User: The target is a lysozyme inhibitor LprI N-terminal domain-containing protein from an unclassified Synechococcus.

Target sequence: MALAEAKAAMVQACEDSETAIKIAGKGYENGLNDVLALKAELLENIQGDNPTDWRKKYSDFSSQLVAVRQDFVVNYGDLRETYGSECTDASRRAEFNDAYVIPFNKRLVVLANKLHS

Starting minibinder: MKKYRLSKKEVLKLSREILEKAKEKGISEEETKEELKEVLEEMAEKGILTKEDVREILKKIGF

Structure prediction before any mutation:
């Protein structure tokens, strides 16, 4: 009983940490897409005769980008550290890396390029 | 936990994009630069940029 229960708890902790990473990653992608929408709106609404409106949009864009990046840097880093402690099976780690981490990082590169364009 | 700021480089790049877009739309560069100054100073007040960063950005966009 104790050994089987311990193994089940370890598998559950690993699954929970993988799920948490996916949720945080999706939240960051959604946040960056929201920031991109604010940037597009800002650039579309540049008018010399309505400076208060685009000033507010620039400020909102900047504040939201800071918030999204701060949430990701802190939260995701902590979750990756927990993952490293809770998921020790090398085969499972390789599967998660191939199925999630690598594709996620590729999508982040695309989003980062759009933010800098 | 340290407050995360935007980099000076990112804000400068966006500021130049705004100036370029204003030029495409025929909007006064001087008026656009004055509005960017006000927004940049607001960002420093909110802690998004330092006052030093704003001063350097303003110099680079022509103040």
């Amino acid at each position: 009983m104790a050994l089987a229960e311990a193994k089940a708890a370890m598998v559950q902790a690993c699954e929970d940490s993988e799920t948490a990473i996916k949720i945080a990653g999706k939240g960051y992608e959604n946040g960056l897409n929201d920031v991109l929408a604010l940037k597009a709106e800002l650039l579309e609404n540049i008018q010399g005769d309505n400076p208060t409106d685009w000033r507010k949009k620039y400020s909102d864009f900047s504040s939201q980008l800071v918030a999204v990046r701060q949430d990701f840097v802190v939260n995701y880093g902590d979750l990756r550290e927990t993952y490293g402690s809770e998921c020790t099976d090398a085969s499972r780690r390789a599967e998660f890396n191939d199925a999630y981490v690598i594709p996620f990082n590729k999508r982040l590169v695309v989003l980062a390029n759009k933010l800098h364009s | 936990m340290k407050k995360y700021r935007l980099s000076k480089k990112e804000v400068l790049k966006l500021s130049r994009e705004i100036l370029e877009k204003a030029k495409e739309k025929g909007i006064s560069e001087e008026e656009t630069k004055e509005e960017l100054k006000e927004v940049l100073e607001e960002m420093a007040e909110k802690g998004i940029l330092t006052k030093e960063d704003v001063r350097e950005i303003l110099k680079k966009i022509g103040f």

Model: All structures and outcomes here are computed, with each effect judged by comparing predicted interfaces rather than by measurement.

User: What does K to L at binder position 21 do?

Model: It is predicted to be harmful. K21, in the first helix, rests against target I46. Leucine might seem to suit that hydrophobic neighbor, but the candidate cannot be placed reliably, so the starting design remains the reference.

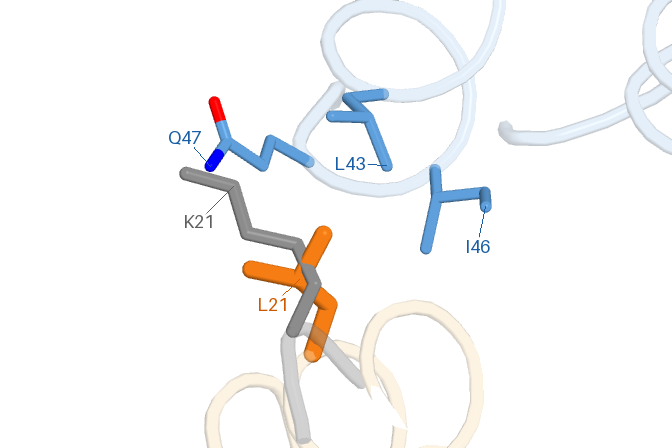
K to L at position 21, with the old side chain gray, the new one orange, and target L43, I46 and Q47 blue. Dashes in these pictures mark polar contacts in a single prediction; the text follows the consensus of the predictions, so the two can differ.

User: And E to D at position 35?

Model: Predicted affinity falls. E35, in the second helix, lies against target P51 and W54. Aspartate keeps the charge with less reach, and its contacts are unknown because the modelled pose is uncertain.

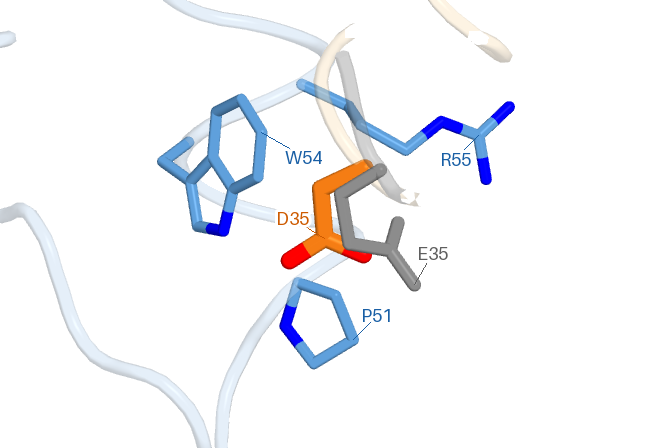
E to D at position 35, with target P51, W54 and R55.

User: What about Y to D at position 4 with K to L at position 21?

Model: This candidate is predicted to bind worse. It removes the loop ring that meets target Q70 and yields no dependable pose. The leucine was already unfavorable alone, so the aspartate's effect is unclear.

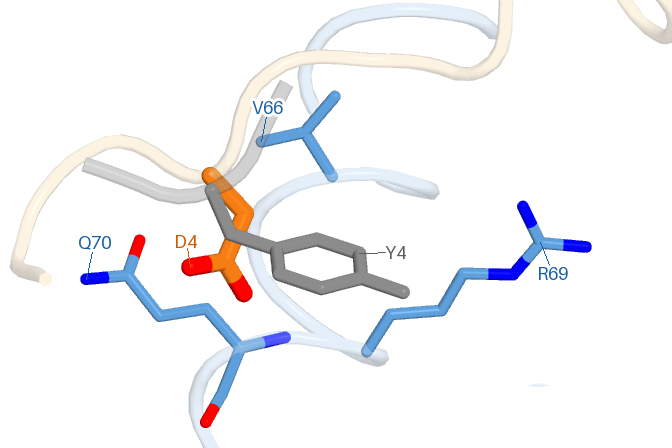
Y to D at position 4, with target V66, R69 and Q70.

User: How about E to D at position 10 and V to R at position 39?

Model: The predicted effect is negative, with no reliable pose. Binder E10 pairs with target R69, and V39 sits against target R55 and Y58. Arginine could bring crowding and charge repulsion there, but neither mutation is isolated.

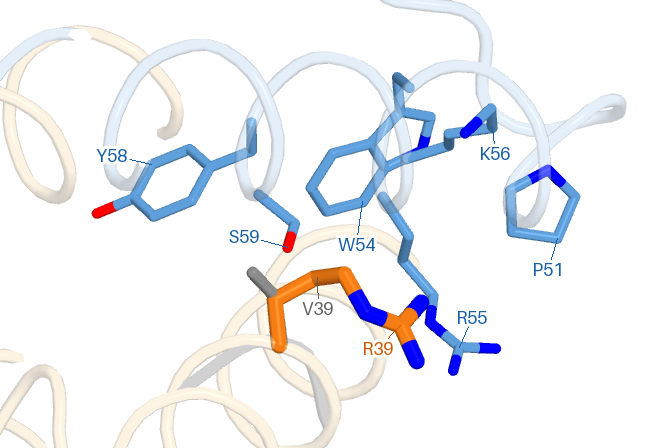
V to R at position 39, with target W54, R55 and Y58.

User: And E to L at position 42 with I to L at position 48?

Model: Together they are predicted to be harmful. Binder E42 grazes target R55 and S59, while loop residue I48 leans on target S63 and V66. The candidate's placement is uncertain, and either mutation could be responsible.

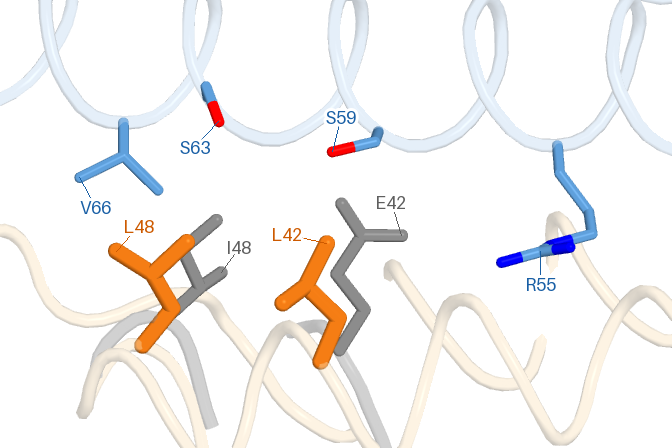
E to L at position 42 and I to L at position 48, with target R55, S59, S63 and V66.

User: What happens with L to P at position 14?

Model: Predicted affinity drops, and no trustworthy pose emerges. Binder L14 nestles against target Y58 and F61. Proline probably sacrifices that hydrophobic contact and distorts the first helix.

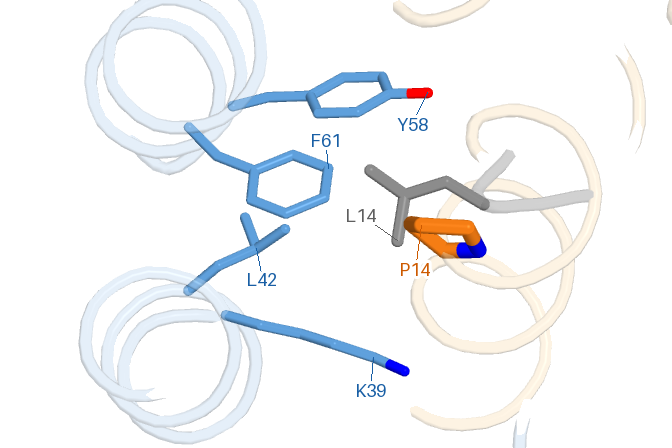
L to P at position 14, with target Y58 and F61.

User: And Y to F at position 4?

Model: This is predicted to be helpful, and the candidate becomes the reference. The ring keeps target Q70 and adds V73, plausibly because it suits a nonpolar neighbor better without its hydroxyl. The gain comes despite binder E38 losing its salt bridge to target R55.

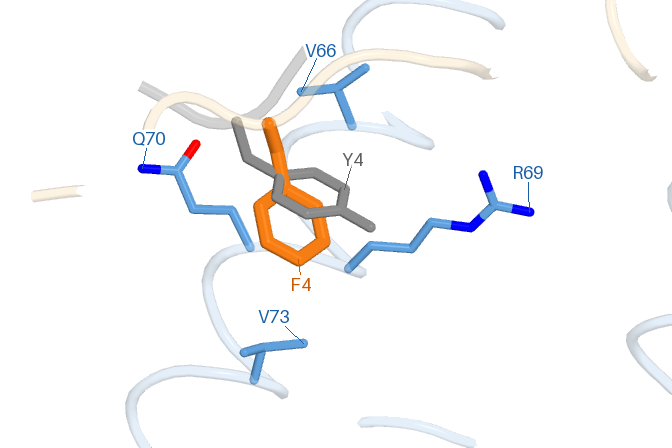
Y to F at position 4, with target Q70 and V73.

User: What about V to F at position 11?

Model: The candidate is predicted to bind worse. In the first helix, V11 only brushes target Y58, whereas phenylalanine presses against Y58 and S62. Binder K13 and L14 also gain contacts, so the contacts do not explain the decline.

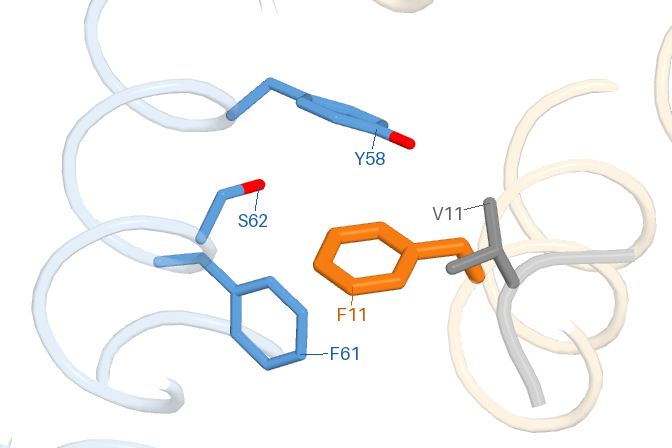
V to F at position 11, with target Y58, F61 and S62.

User: How do M to Q at position 43 and I to M at position 48 fare?

Model: Predicted affinity rises, and both join the reference. Binder Q43 keeps methionine's contact with target Y58 and forms a hydrogen bond to S62, while M48 retains target S62 and V66 but leaves S63. The bridge from binder E38 to target R55 also returns. An amide suits a serine partner, but the credit belongs to the pair of mutations.

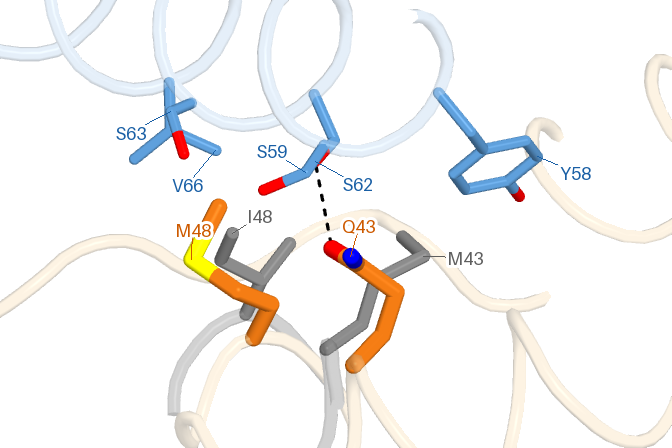
M to Q at position 43 and I to M at position 48, with target Y58, S62, S63 and V66.

User: And L to F at position 36?

Model: The predicted effect is strongly negative. In the reference, this second-helix leucine scarcely reaches target Y58. Phenylalanine meets both W54 and Y58, but binder I18 loses Y58 and binder V39 loses W54, suggesting that the ring displaces its neighbors.

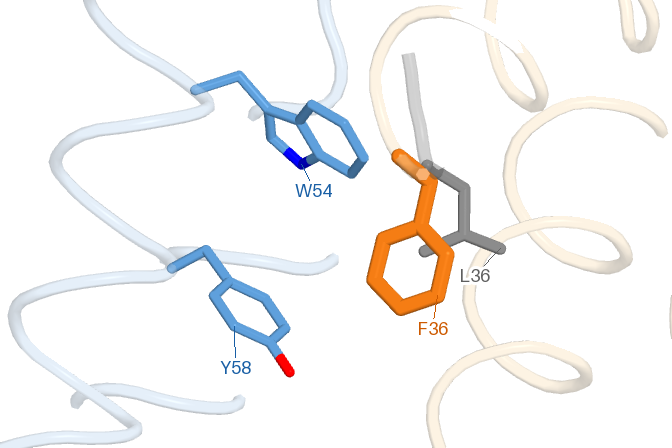
L to F at position 36, with target W54 and Y58.

User: What does E to Y at position 35 do?

Model: It is predicted to be very harmful. Binder E35 now touches target P51 and forms a salt bridge with R55. Tyrosine removes the charge and may be too bulky, though no pose is firm enough to tell.

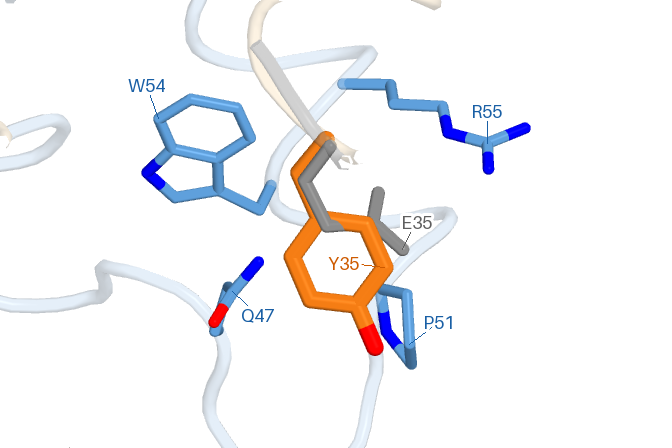
E to Y at position 35, with target P51, W54 and R55.

User: And E to R at position 42?

Model: Predicted affinity falls sharply, leaving the pose unresolved. Binder E42 lies at the edge of target R55, so reversing its charge probably creates repulsion.

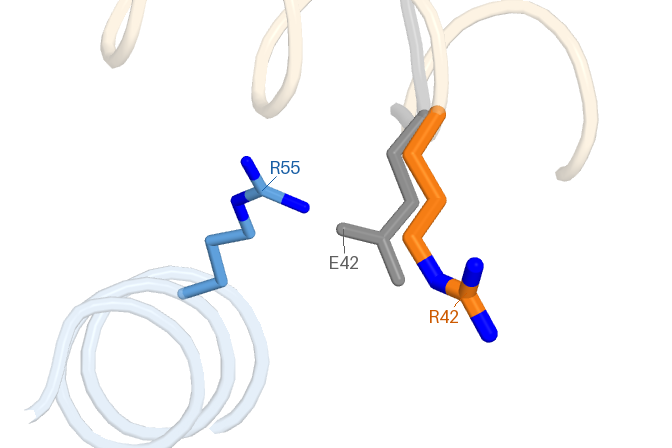
E to R at position 42, with target R55.

User: What about I to M at position 18 with M to H at position 48?

Model: This candidate is predicted to bind much worse. Binder M18 keeps isoleucine's contacts with target I46, W54 and Y58 and adds L42. Binder H48 stays on target V66 and trades S62 for S63. Losing a branched side chain or adding a polar ring could matter, but the contacts single out neither.

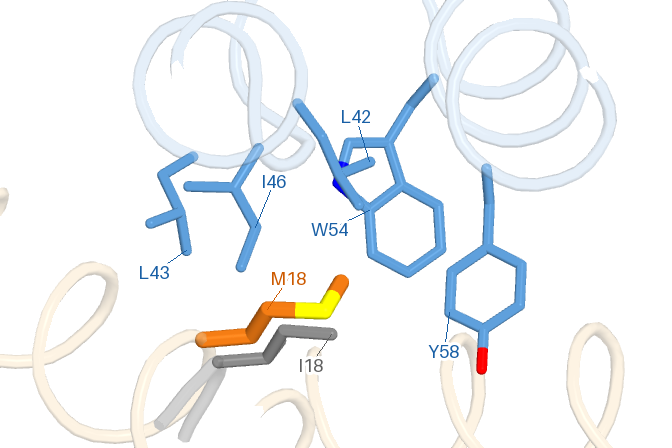
I to M at position 18, with target L42, I46, W54 and Y58.

User: How about E to N at position 35?

Model: The predicted effect is positive, making this the new reference. Asparagine keeps target P51, adds W54, and replaces the R55 salt bridge with a hydrogen bond. Since similarly sized aspartate fared poorly in the starting design, the neutral amide may be what matters.

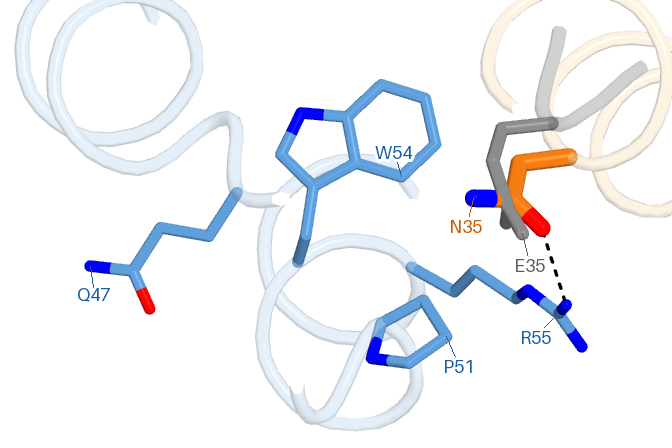
E to N at position 35, with target P51, W54 and R55.

User: And E to P at position 10?

Model: It is predicted to be harmless, with no clear gain, so the reference stays. Near the start of the first helix, proline gives up the salt bridge to target R69 and touches H116. Binder N35 also gains a hydrogen bond to the backbone of target Q47. The bridge appears dispensable, or its loss is offset.

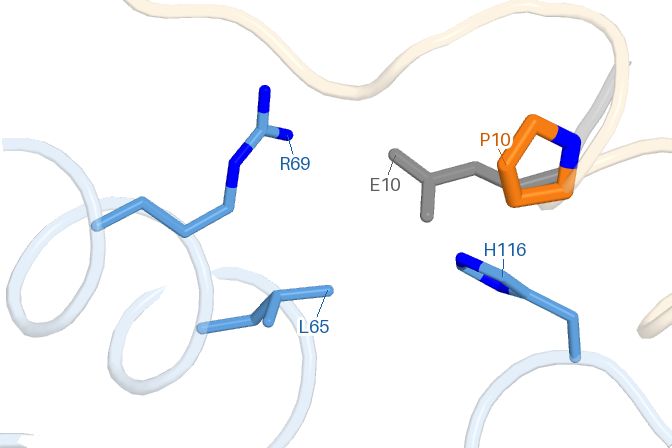
E to P at position 10, with target R69 and H116.

User: What about K to P at position 2 and E to R at position 31?

Model: The candidate is predicted to bind better, and both mutations carry forward. Binder K2 had no lasting target contact, and proline just skims target Q70. In the second helix, R31 keeps target G48 and gains a salt bridge with D49, which glutamate could not form. Binder A22 also reaches target I46, and N35 bonds to the backbone of target Q47 while leaving W54. Charge matching is a plausible cause, though it is not isolated.

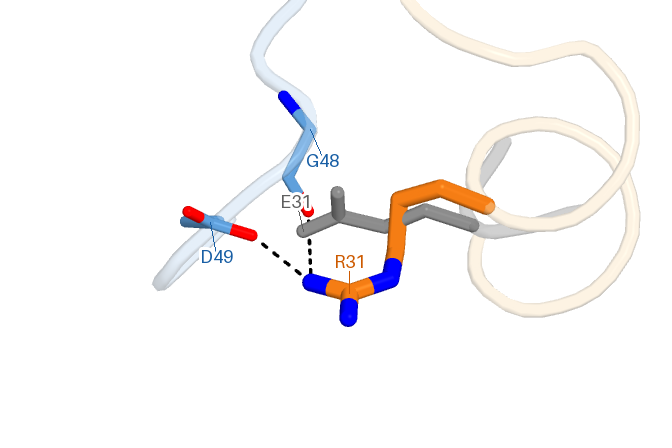
E to R at position 31, with target G48 and D49.

User: And N to T at position 35?

Model: Predicted affinity declines. Asparagine hydrogen bonds to the backbone of target Q47 and G48, whereas threonine lies against W54 and R55 instead. Binder R31 also loses its bridge to target D49. Threonine may be too short to hold that target loop.

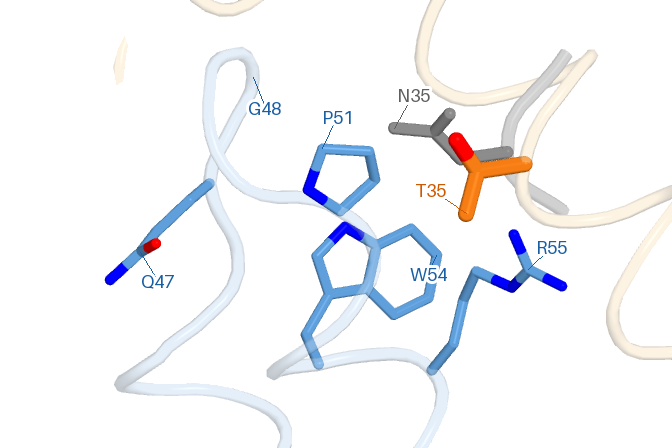
N to T at position 35, with target Q47, G48, W54 and R55.

User: What does K to F at position 25 do?

Model: It is predicted to be very harmful. Late in the first helix, K25 hydrogen bonds to the backbone of target E44. Phenylalanine cannot, and settles against I46 and Q47. Binder K21 loses its salt bridge to E44 too, suggesting that nonpolar contact poorly replaces these polar links.

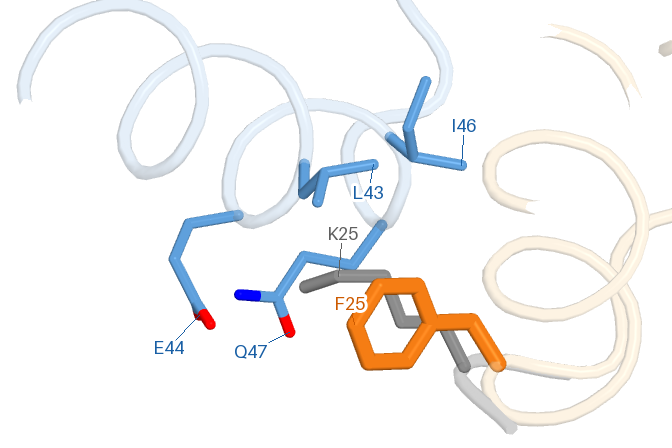
K to F at position 25, with target E44, I46 and Q47.

User: Which design is best overall?

Model: The reference carrying P2, F4, R31, N35, Q43 and M48 has a confidently modelled interface and is predicted to bind far better than the start.

Final sequence: MPKFRLSKKEVLKLSREILEKAKEKGISEERTKENLKEVLEEQAEKGMLTKEDVREILKKIGF

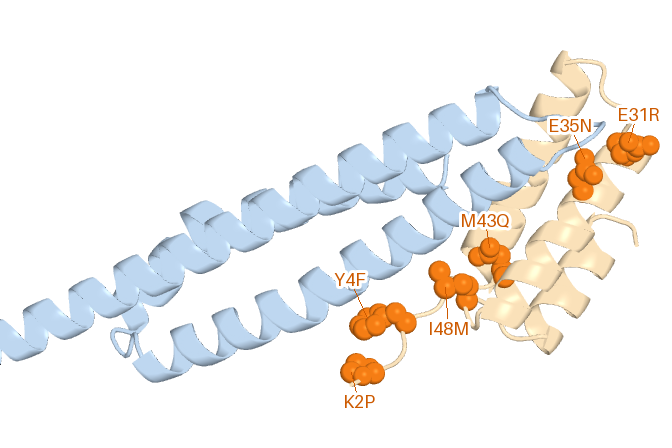
The final complex, with the target pale blue, the binder pale orange, and side chains that differ from the start as orange spheres.

User: What does this target want from a binder?

Model: The predictions favor aliphatic side chains at binder positions 14, 18 and 39, covering the patch formed by target I46, W54, Y58 and F61. Nearby, they favor phenylalanine at binder position 4 against target V73, and leucine at 6 and methionine at 48 against target V66.

Around that center, they favor matched polar groups: binder K21 and K25 at target E44, binder E38 and E42 at target R55, and asparagine at 35 along the target's Q47 and G48 backbone. Binder R31 at target D49 and Q43 at target S62 also fit, though each arrived with another mutation.

They disfavor aromatic rings at binder positions 11, 25, 35 and 36, leucine at 21, proline at 14, aspartate or threonine at 35, and arginine facing target R55. Extra contacts alone are no guide, especially when a larger side chain costs its neighbors theirs.